The target is a SWIM zinc finger family protein from Escherichia coli.

Target sequence: MIYEIFVKSSDGITYHQVTVKDYKGKLKIDCSCIAADFGNICKHRAAIITGKYGKLIDKDDVDYQEAINATNLIAERGIQAKYLELDNKLNELKKRFKNEEKSIKNRIKELIS

Starting minibinder sequence: SLEEIEAEVEELYEKVMAKARKKGDQDIIDSAEMVRDFFERIVEQVRESGDEEAALAIHNEKFEKLFSMLRSLLAN

Co-folded model of the target and the binder:
């Protein structure tokens, strides 16, 4: 089973495509955007995973129901919950990094003052 | 008809590609290629359906969306 969903680019003119492929219980979620090419989690896939479509998909768009169905499948497979857990861990890591960066900068300031 | 739809999409696609290649606009090129690929998959579904008239009616909104997308790309 394959879902293919056009999502609007940030320029408001061009499109990217999010695909959700189901291979015997394994979901593969891809996007055609540049962030996906560099292995980053893009906002387009995050929108489909979480169901927070924003301006990426209009409610009147023929793809809207397909996006809903894809999000429901992702949630049914427990991938949405795992994504949110990992996203939360990533945010905590960013917070710790900022705290450590500040601490090191303060030690440098103390050394040279 | 399906043949008329295919001819119209190809003509519009070629206009989009010609303009985008002249400008060097890779984002428009990539978008147009994705739209054409999706269109070809729908055409294949219609041909394999065993009832082209019914399949065309089912996919009509998607064809209109794809035309709208290509026209929007051409305008920019």
């Amino acid at each position: 089973m394959i879902y293919e969903i056009f999502v609007k680019s940030s320029d408001g003119i061009t499109y990217h495509q999010v695909t959700v492929k189901d291979y015997k219980g394994k979901l593969k979620i891809d996007c055609s955007c540049i962030a996906a090419d560099f292995g980053n989690i893009c906002k387009h896939r995050a929108a489909i995973i979480t169901g927070k479509y924003g301006k990426l998909i209009d409610k009147d768009d023929v793809d809207y129901q397909e996006a809903i169905n894809a999000t429901n499948l992702i949630a049914e497979r427990g991938i949405q919950a795992k994504y949110l857990e990992l996203d939360n861990k990533l945010n905590e890591l960013k917070k710790r990094f900022k705290n450590e960066e500040k601490s090191i900068k303060n030690r440098i300031k103390e050394l040279i003052s | 008809s399906l043949e008329e739809i295919e001819a119209e999409v190809e003509e519009l696609y070629e206009k989009v590609m010609a303009k985008a290649r002249k400008k060097g606009d890779q984002d428009i090129i990539d978008s147009a290629e994705m739209v054409r690929d999706f269109f070809e998959r729908i055409v294949e579904q219609v041909r394999e359906s065993g009832d082209e008239e019914a399949a065309l009616a089912i996919h009509n909104e998607k064809f209109e969306k794809l035309f709208s997308m290509l026209r929007s790309l051409l305008a920019n």

Nothing was measured in a laboratory: every structure and outcome here is a computed prediction.

The first round applied R41L/K65R to the starting binder, which had no reliably modelled position on the target and so no contacts to assign to either residue. Owing to these mutations, the predicted complex weakened. The variant could not be placed with confidence either, leaving no structural explanation, and the starting design remained the incumbent.

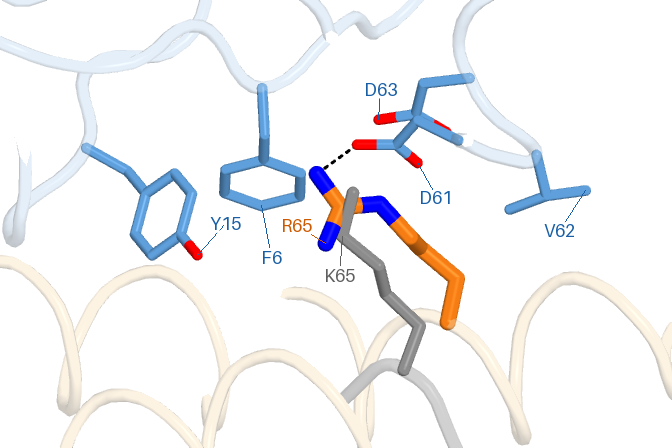
Binder mutation K65R is shown with target F6, Y15, D61, V62 and D63; in close-ups the old side chain is gray, the new one orange and the target's residues blue. Dashes in these pictures mark polar contacts in a single prediction; some don't hold up in repeat predictions, and the text doesn't count them.

Round 2 tried M34L/S72H, in the binder's second and third helices, where the old residues likewise had no assignable contacts. The variant's engagement with the target likely intensified, and it became the incumbent. A credible binding mode emerged, with L34 against target S32 and H72 resting on target I13 while hydrogen bonding to the backbone of target G12. Histidine offers both a flat ring and polar nitrogens, which may suit that loop, though the two mutations share the credit.

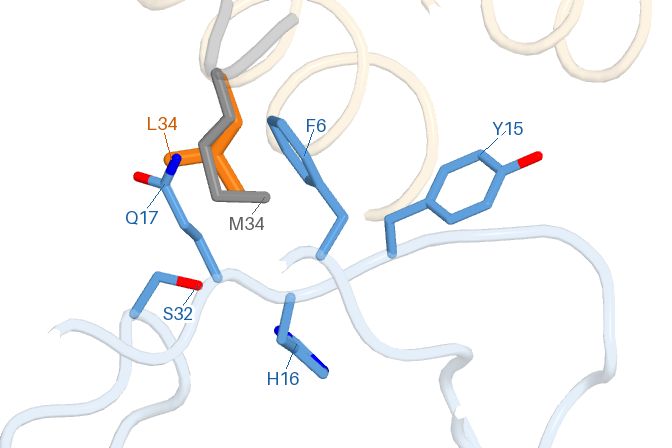
Binder mutation M34L is shown with target F6, Y15, H16, Q17 and S32.

K62Q/L66I came next, both in the third helix. K62 had formed salt bridges with target D63 and E66, while L66 only grazed target F6. In the calculations, the pair appeared to compromise binding and was dropped. The variant had no dependable placement. Glutamine can hydrogen bond but cannot balance two carboxylates, so the missing charge was a plausible cause, although the differently branched isoleucine may have contributed.

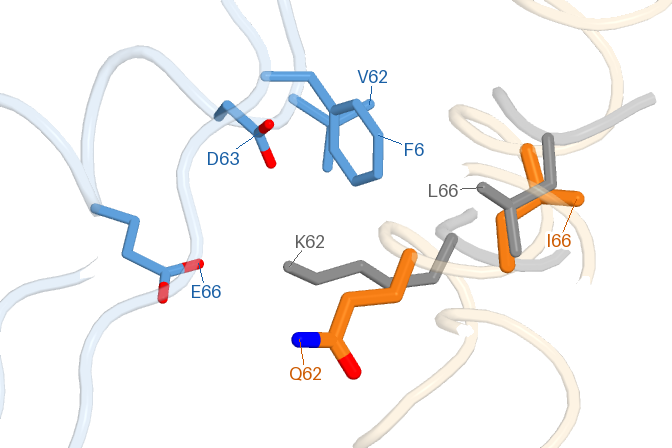
Binder mutations K62Q/L66I are shown with target F6, V62, D63 and E66.

Round 4 combined L34F/E61M/K65L/L73H. L34 had touched target S32, E61 target V62, and L73 target T14 and Y15. K65 had lain along target V62 and D63, making salt bridges to target D61 and D63. Assessed against the target, this variant showed a large loss in predicted affinity, and its position became uncertain. Setting a leucine beside two aspartates in place of their lysine partner looked costly, but any of the four mutations could have mattered.

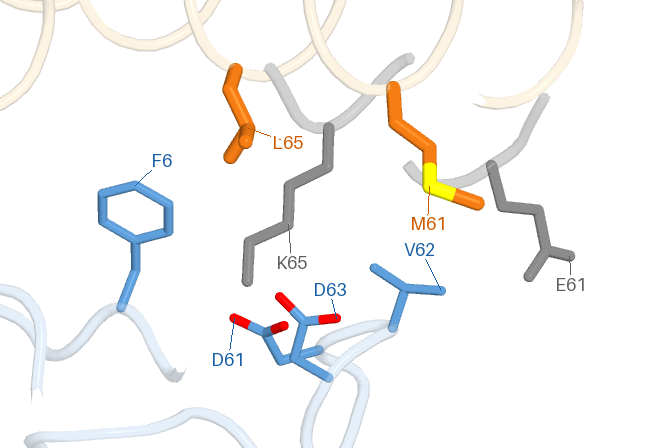
Binder mutations K65L/E61M, laid onto the earlier design's pose, are shown with target F6, D61, V62 and D63.

D27L/S31H addressed the second helix. D27 had sat near the like charge of target D11, and S31 had met target T14 while hydrogen bonding to the backbone of target Y15. With the binder modified in this way, its predicted affinity fell. No trustworthy arrangement was found, so the cause was unclear. Removing a repulsion was not enough here, perhaps because leucine offered the aspartate nothing in return or because the larger histidine fitted less well.

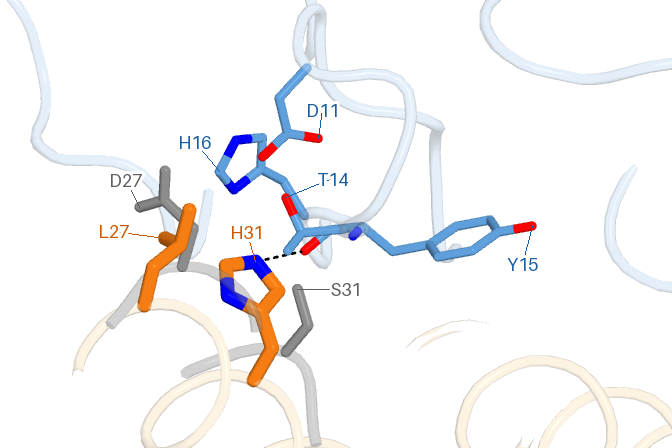
Binder mutations S31H/D27L are shown with target D11, T14, Y15 and H16.

Round 6 introduced K65R/M69W. K65 had been paired with target D61 and D63, and M69 had lain against the rings of target F6 and Y15. Swapped into the incumbent, these mutations severely impaired predicted binding, and the model could no longer settle on a placement. Arginine preserves the charge, so shape was the likelier problem: either its broad tip suited the aspartates poorly, or a rigid tryptophan could not fit where a flexible methionine had.

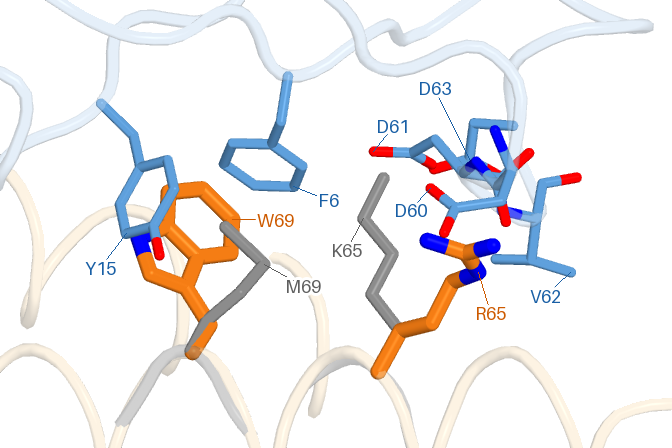
Binder mutations K65R/M69W, laid onto the earlier design's pose, are shown with target F6, Y15, D60, D61, V62 and D63.

S31Q/L34R altered neighboring turns of the second helix, where S31 had contacted target T14 and Y15, and L34 target S32. As a result, the modelled complex weakened sharply and lost its defined geometry. Both replacements were longer and strongly polar. They may have crowded the target's strand, or been hard to bury without suitable hydrogen-bonding partners.

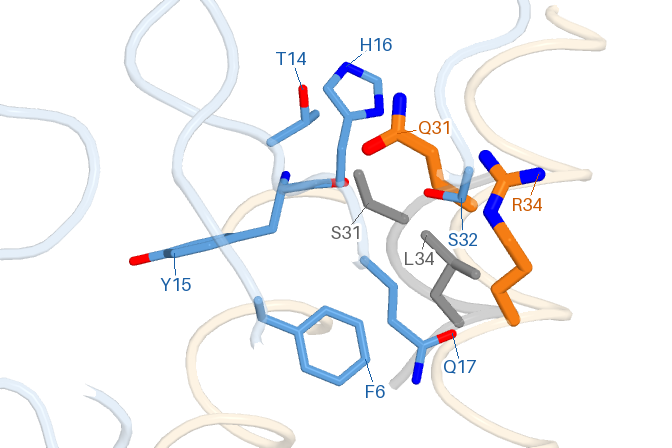
Binder mutations L34R/S31Q are shown with target F6, T14, Y15, H16, Q17 and S32.

Round 8 paired S31H/M69Y, replacing the serine beside target T14 and Y15 and the methionine spanning target F6 and Y15. This variant's engagement with the target likely faded, so the incumbent stayed. H31 kept the serine's contacts, while Y69 met target T14 and Y15, hydrogen bonding to the latter's backbone, but no longer reached target F6. Elsewhere, binder K62 gained contacts, V35 lost touch with target F6, and H72 lost its bond to target G12. The bulkier side chains seemed to have shifted the interface at a net cost.

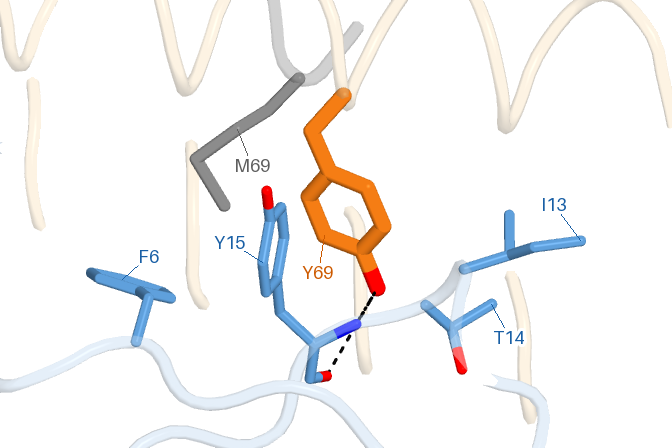
Binder mutation M69Y is shown with target F6, I13, T14 and Y15.

L66F/H72F put two phenylalanines into the third helix. L66 had only brushed target F6, whereas H72 had touched target I13 and bonded to the backbone of target G12. According to the predictions, the change appeared to reduce binding, and no convincing placement remained. Phenylalanine cannot reproduce histidine's side-chain hydrogen bond, which may explain the decline, though extra bulk at position 66 could also have done so.

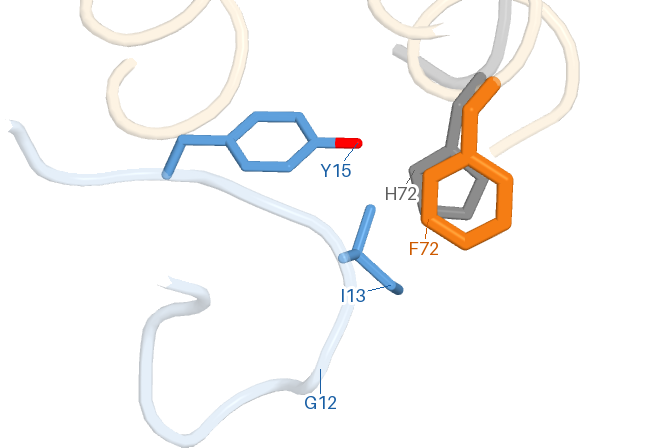
Binder mutation H72F is shown with target G12, I13 and Y15.

Round 10 tested D27R/I42K. D27 had faced the negative charge of target D11, and I42 had made no consistent contact. Evaluated against the target, the variant gained predicted affinity and took over as incumbent. R27 formed a salt bridge with target D11, and binder R41 picked up a hydrogen bond to target Q17. K42 still had no regular partner, so turning repulsion into attraction at position 27 was the most likely explanation, although it was not tested alone.

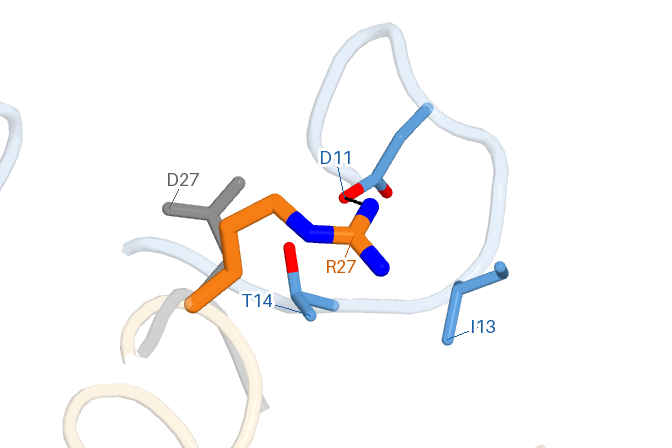
Binder mutation D27R is shown with target D11, I13 and T14.

V35I/F38Y added a little to each of two second-helix side chains. V35 had rested on target F6, and F38 on target E4 and F6. Through these mutations the binder's predicted affinity rose, and both were carried forward. I35 and Y38 kept the same partners, while binder L34 lost a contact with target H16 and R41 lost its bond to target Q17. The contacts did not explain the gain; a snugger fit around target F6 was one possibility.

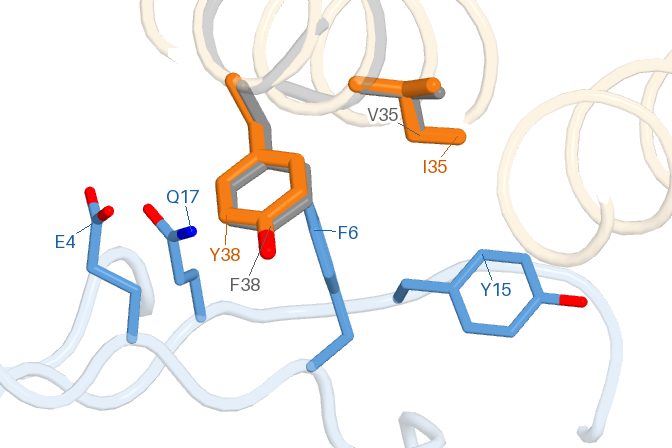
Binder mutations F38Y/V35I are shown with target E4, F6, Y15 and Q17.

Round 12 made R27E/I28V/R41T/H72Y. In the incumbent, R27 and R41 had formed salt bridges with target D11 and E4, respectively. I28 had touched target I13, and H72 had engaged target G12, I13 and Y15. Introduced together, the mutations greatly impaired predicted binding and left the binder's position unresolved. Removing two positive partners and returning an acid to the vicinity of target D11 probably hurt, but those effects could not be separated from the shorter valine or larger tyrosine.

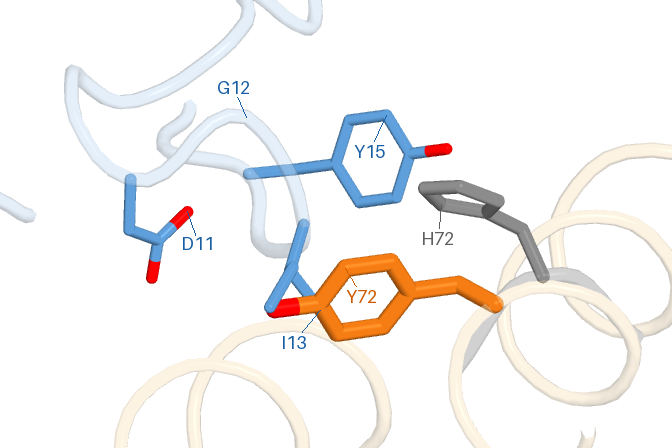
Binder mutation H72Y, laid onto the earlier design's pose, is shown with target D11, G12, I13 and Y15.

L34M/E61A/F67I/L73Q followed. L34 had contacted target S32, E61 target V62, and L73 target I13, T14 and Y15, while F67 had no lasting contact. Owing to this set, the predicted complex strengthened, and the variant became the incumbent. M34 reached target F6, H16 and Q17. Q73 retained target I13 and Y15, A61 only skimmed target V62, and I67 stayed out of contact. Binder K42 gained a salt bridge to target E4, K62 a hydrogen bond to that residue's backbone, and I28 a contact with target T14, while I35 left target F6.

Methionine's reach and the removal of an acid near the target's acidic patch may both have helped. Because M34 restored the starting residue, the result also suggested that leucine had not been essential to the gain in round 2, or that its value depended on its neighbors.

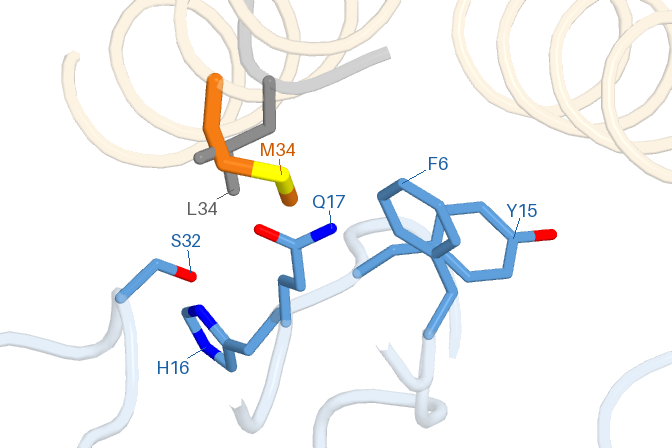
Binder mutation L34M is shown with target F6, Y15, H16, Q17 and S32.

Round 14 tried K62F/N76D. K62 had by then combined salt bridges to target D63 and E66, contact with target F6, and a hydrogen bond to the backbone of target E4. The terminal N76 had touched target I13. The variant's engagement with the target likely dropped steeply, and it could not be positioned reliably. Phenylalanine could supply none of lysine's polar interactions, and the new aspartate added negative charge against an already acidic surface.

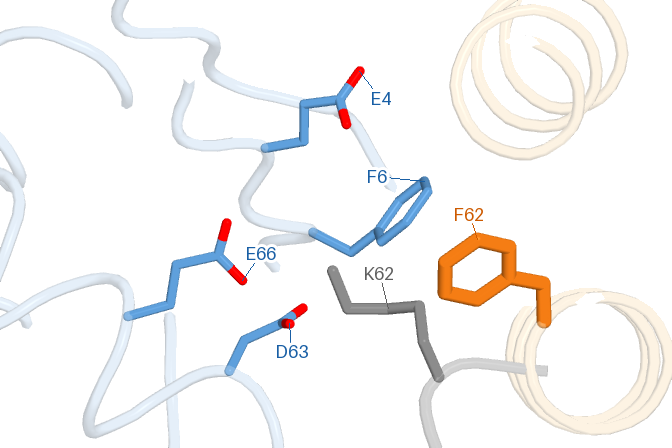
Binder mutation K62F, laid onto the earlier design's pose, is shown with target E4, F6, D63 and E66.

K42G/A61G/K62R/K65E changed three lysines and an alanine. K42 had paired with target E4, K62 with target D63 and E66, and K65 with target D61 and D63, also bonding to the backbone of target F6. A61 had lightly touched target V62. In the modelling, the combination appeared to compromise binding badly, leaving no clear placement. A glutamate facing two aspartates was the obvious suspect, and two glycines may have loosened the helices, so the round said little about arginine at position 62.

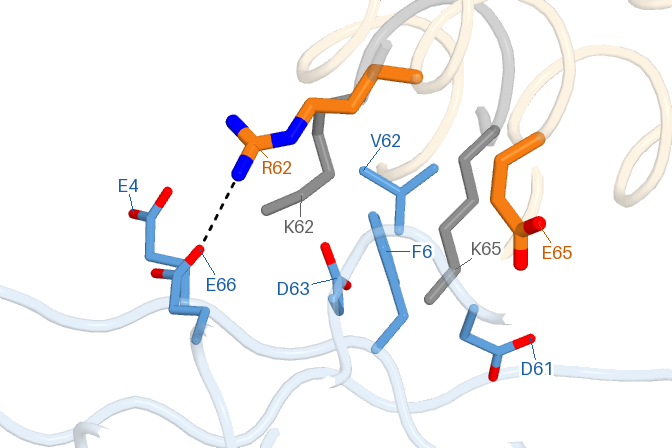
Binder mutations K62R/K65E are shown with target E4, F6, D61, V62, D63 and E66.

Round 16 examined Y38Q/Q73L. Y38 had covered target E4 and F6, and Q73 had met target I13 and Y15. Set against the target, this variant suffered a large loss in predicted affinity. Q38 kept both partners and added a hydrogen bond to target Q17, while L73 contacted target T14 and Y15. Binder M34, I35 and H72 gained contacts, but I28 lost target I13 and T14, and S31 no longer leaned on target T14. Since leucine at 73 had served in earlier incumbents, losing the aromatic ring at 38 seemed the likelier cause, and the extra hydrogen bond did not compensate.

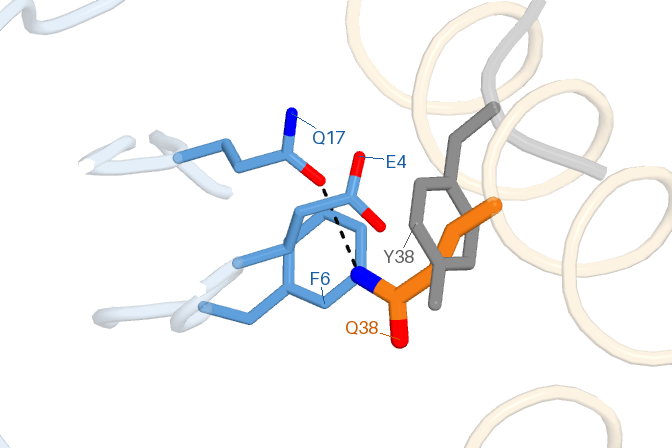
Binder mutation Y38Q is shown with target E4, F6 and Q17.

D30S/K65S introduced two serines. D30 had no persistent contact, whereas K65 had stretched along target D61, V62 and D63, bridging both aspartates and bonding to the backbone of target F6. With these mutations, the binder's predicted affinity fell heavily and its placement became unreliable. Serine has neither lysine's reach nor its charge. As only K65 had been steadily touching the target, this was the clearest hint of its importance, though an indirect effect of D30S remained possible.

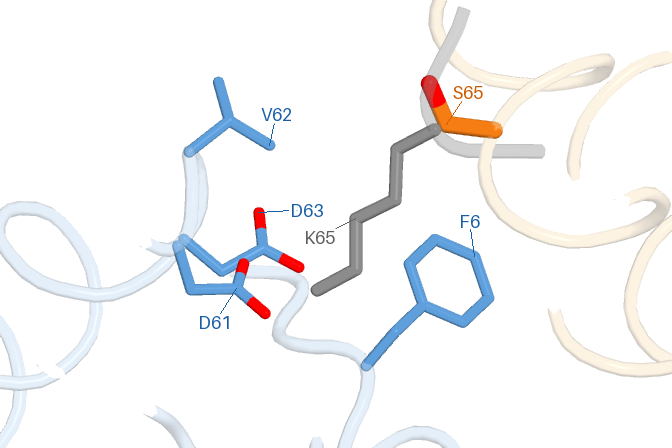
Binder mutation K65S, laid onto the earlier design's pose, is shown with target F6, D61, V62 and D63.

Round 18 combined Y38E/K62L/Q73L/N76H. Y38 and K62 had both contacted target E4 and F6, with K62 also bridging target D63 and E66. Q73 had touched target I13 and Y15, and N76 target I13. Placed in the incumbent, these mutations strongly impaired predicted binding, and no secure arrangement emerged. Exchanging a ring for an acid beside target E4 while removing the lysine's salt bridges offered a reasonable explanation, without singling out one mutation.

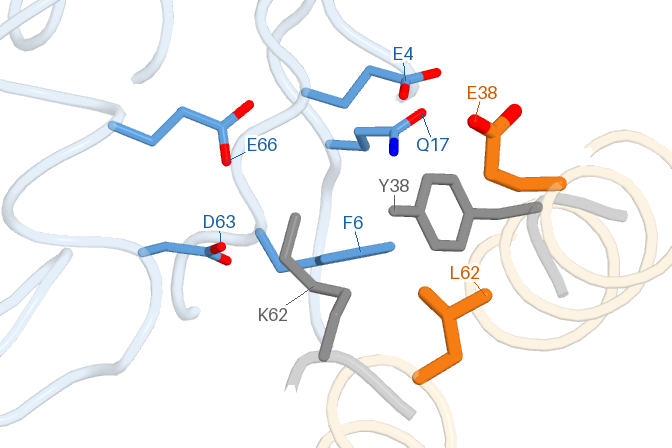
Binder mutations K62L/Y38E, laid onto the earlier design's pose, are shown with target E4, F6, Q17, D63 and E66.

D30E/M34L/K62E/N76E brought in three glutamates and a leucine. D30 had lacked a steady partner, M34 had reached target F6, H16 and Q17, K62 had bridged target D63 and E66, and N76 had touched target I13. Because of these mutations, the modelled complex weakened greatly. E62 sat close to the like charges of target D63 and E66, and L34 contacted target H16 and S32. E30 remained unengaged and E76 kept target I13. Binder I35 regained target F6, but I28 lost target I13, K42 its salt bridge and K65 its backbone bond. Repulsion at position 62 probably contributed most.

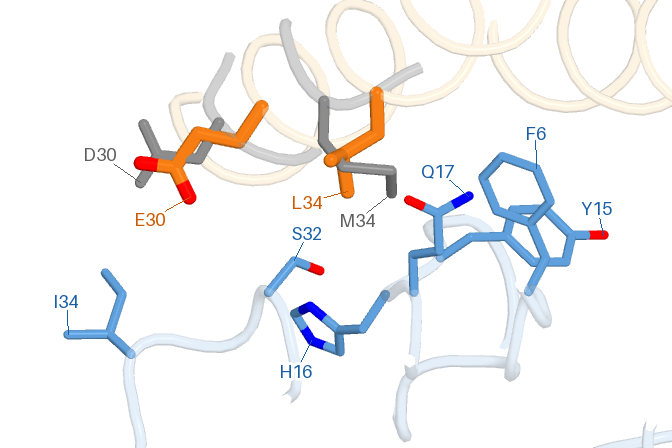
Binder mutations M34L/D30E are shown with target F6, Y15, H16, Q17, S32 and I34.

The best design overall was the incumbent from round 13. It differed from the start by D27R/V35I/F38Y/I42K/E61A/F67I/S72H/L73Q and was predicted to bind far better, with a confidently modelled interface.

Final minibinder sequence: SLEEIEAEVEELYEKVMAKARKKGDQRIIDSAEMIRDYFERKVEQVRESGDEEAALAIHNAKFEKLISMLRHQLAN

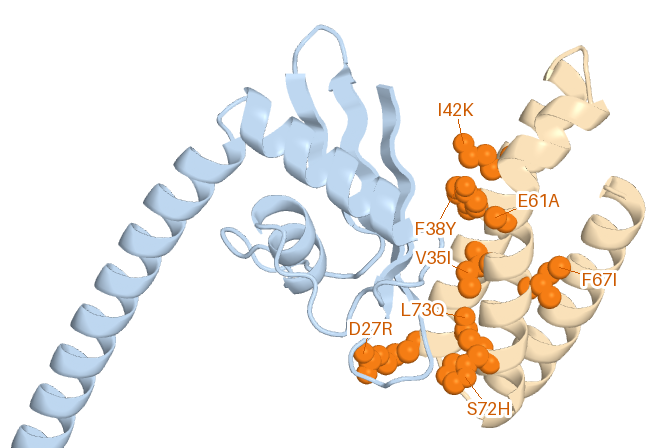
The whole final complex is shown with the target in pale blue, the binder in pale orange, and side chains that differ from the start as orange spheres.

The predictions favored a binder whose second and third helices covered target F6, I13 and Y15 and presented positive charges to the surrounding acids. Binder K62 served target D63 and E66, K65 served target D61 and D63, and both lysines also bonded to the target's backbone. Every variant that replaced either one fared worse, even with arginine, although neither was ever changed alone. Binder R27 paired with target D11, and R41 and K42 with target E4.

Around target F6, the preferred designs had an aromatic ring at binder position 38 and aliphatic side chains at 34, 66 and 69, with the best using methionine, leucine and methionine. Along target G12 to Y15, they kept I28, a small S31 and a hydrogen-bonding H72, with Q73 and N76 adding contact in the best design. The predictions argued against acidic or neutral replacements for the salt-bridging residues, bulkier side chains at 31, 66, 69 or 72, and giving up the ring at 38, even in exchange for a new hydrogen bond.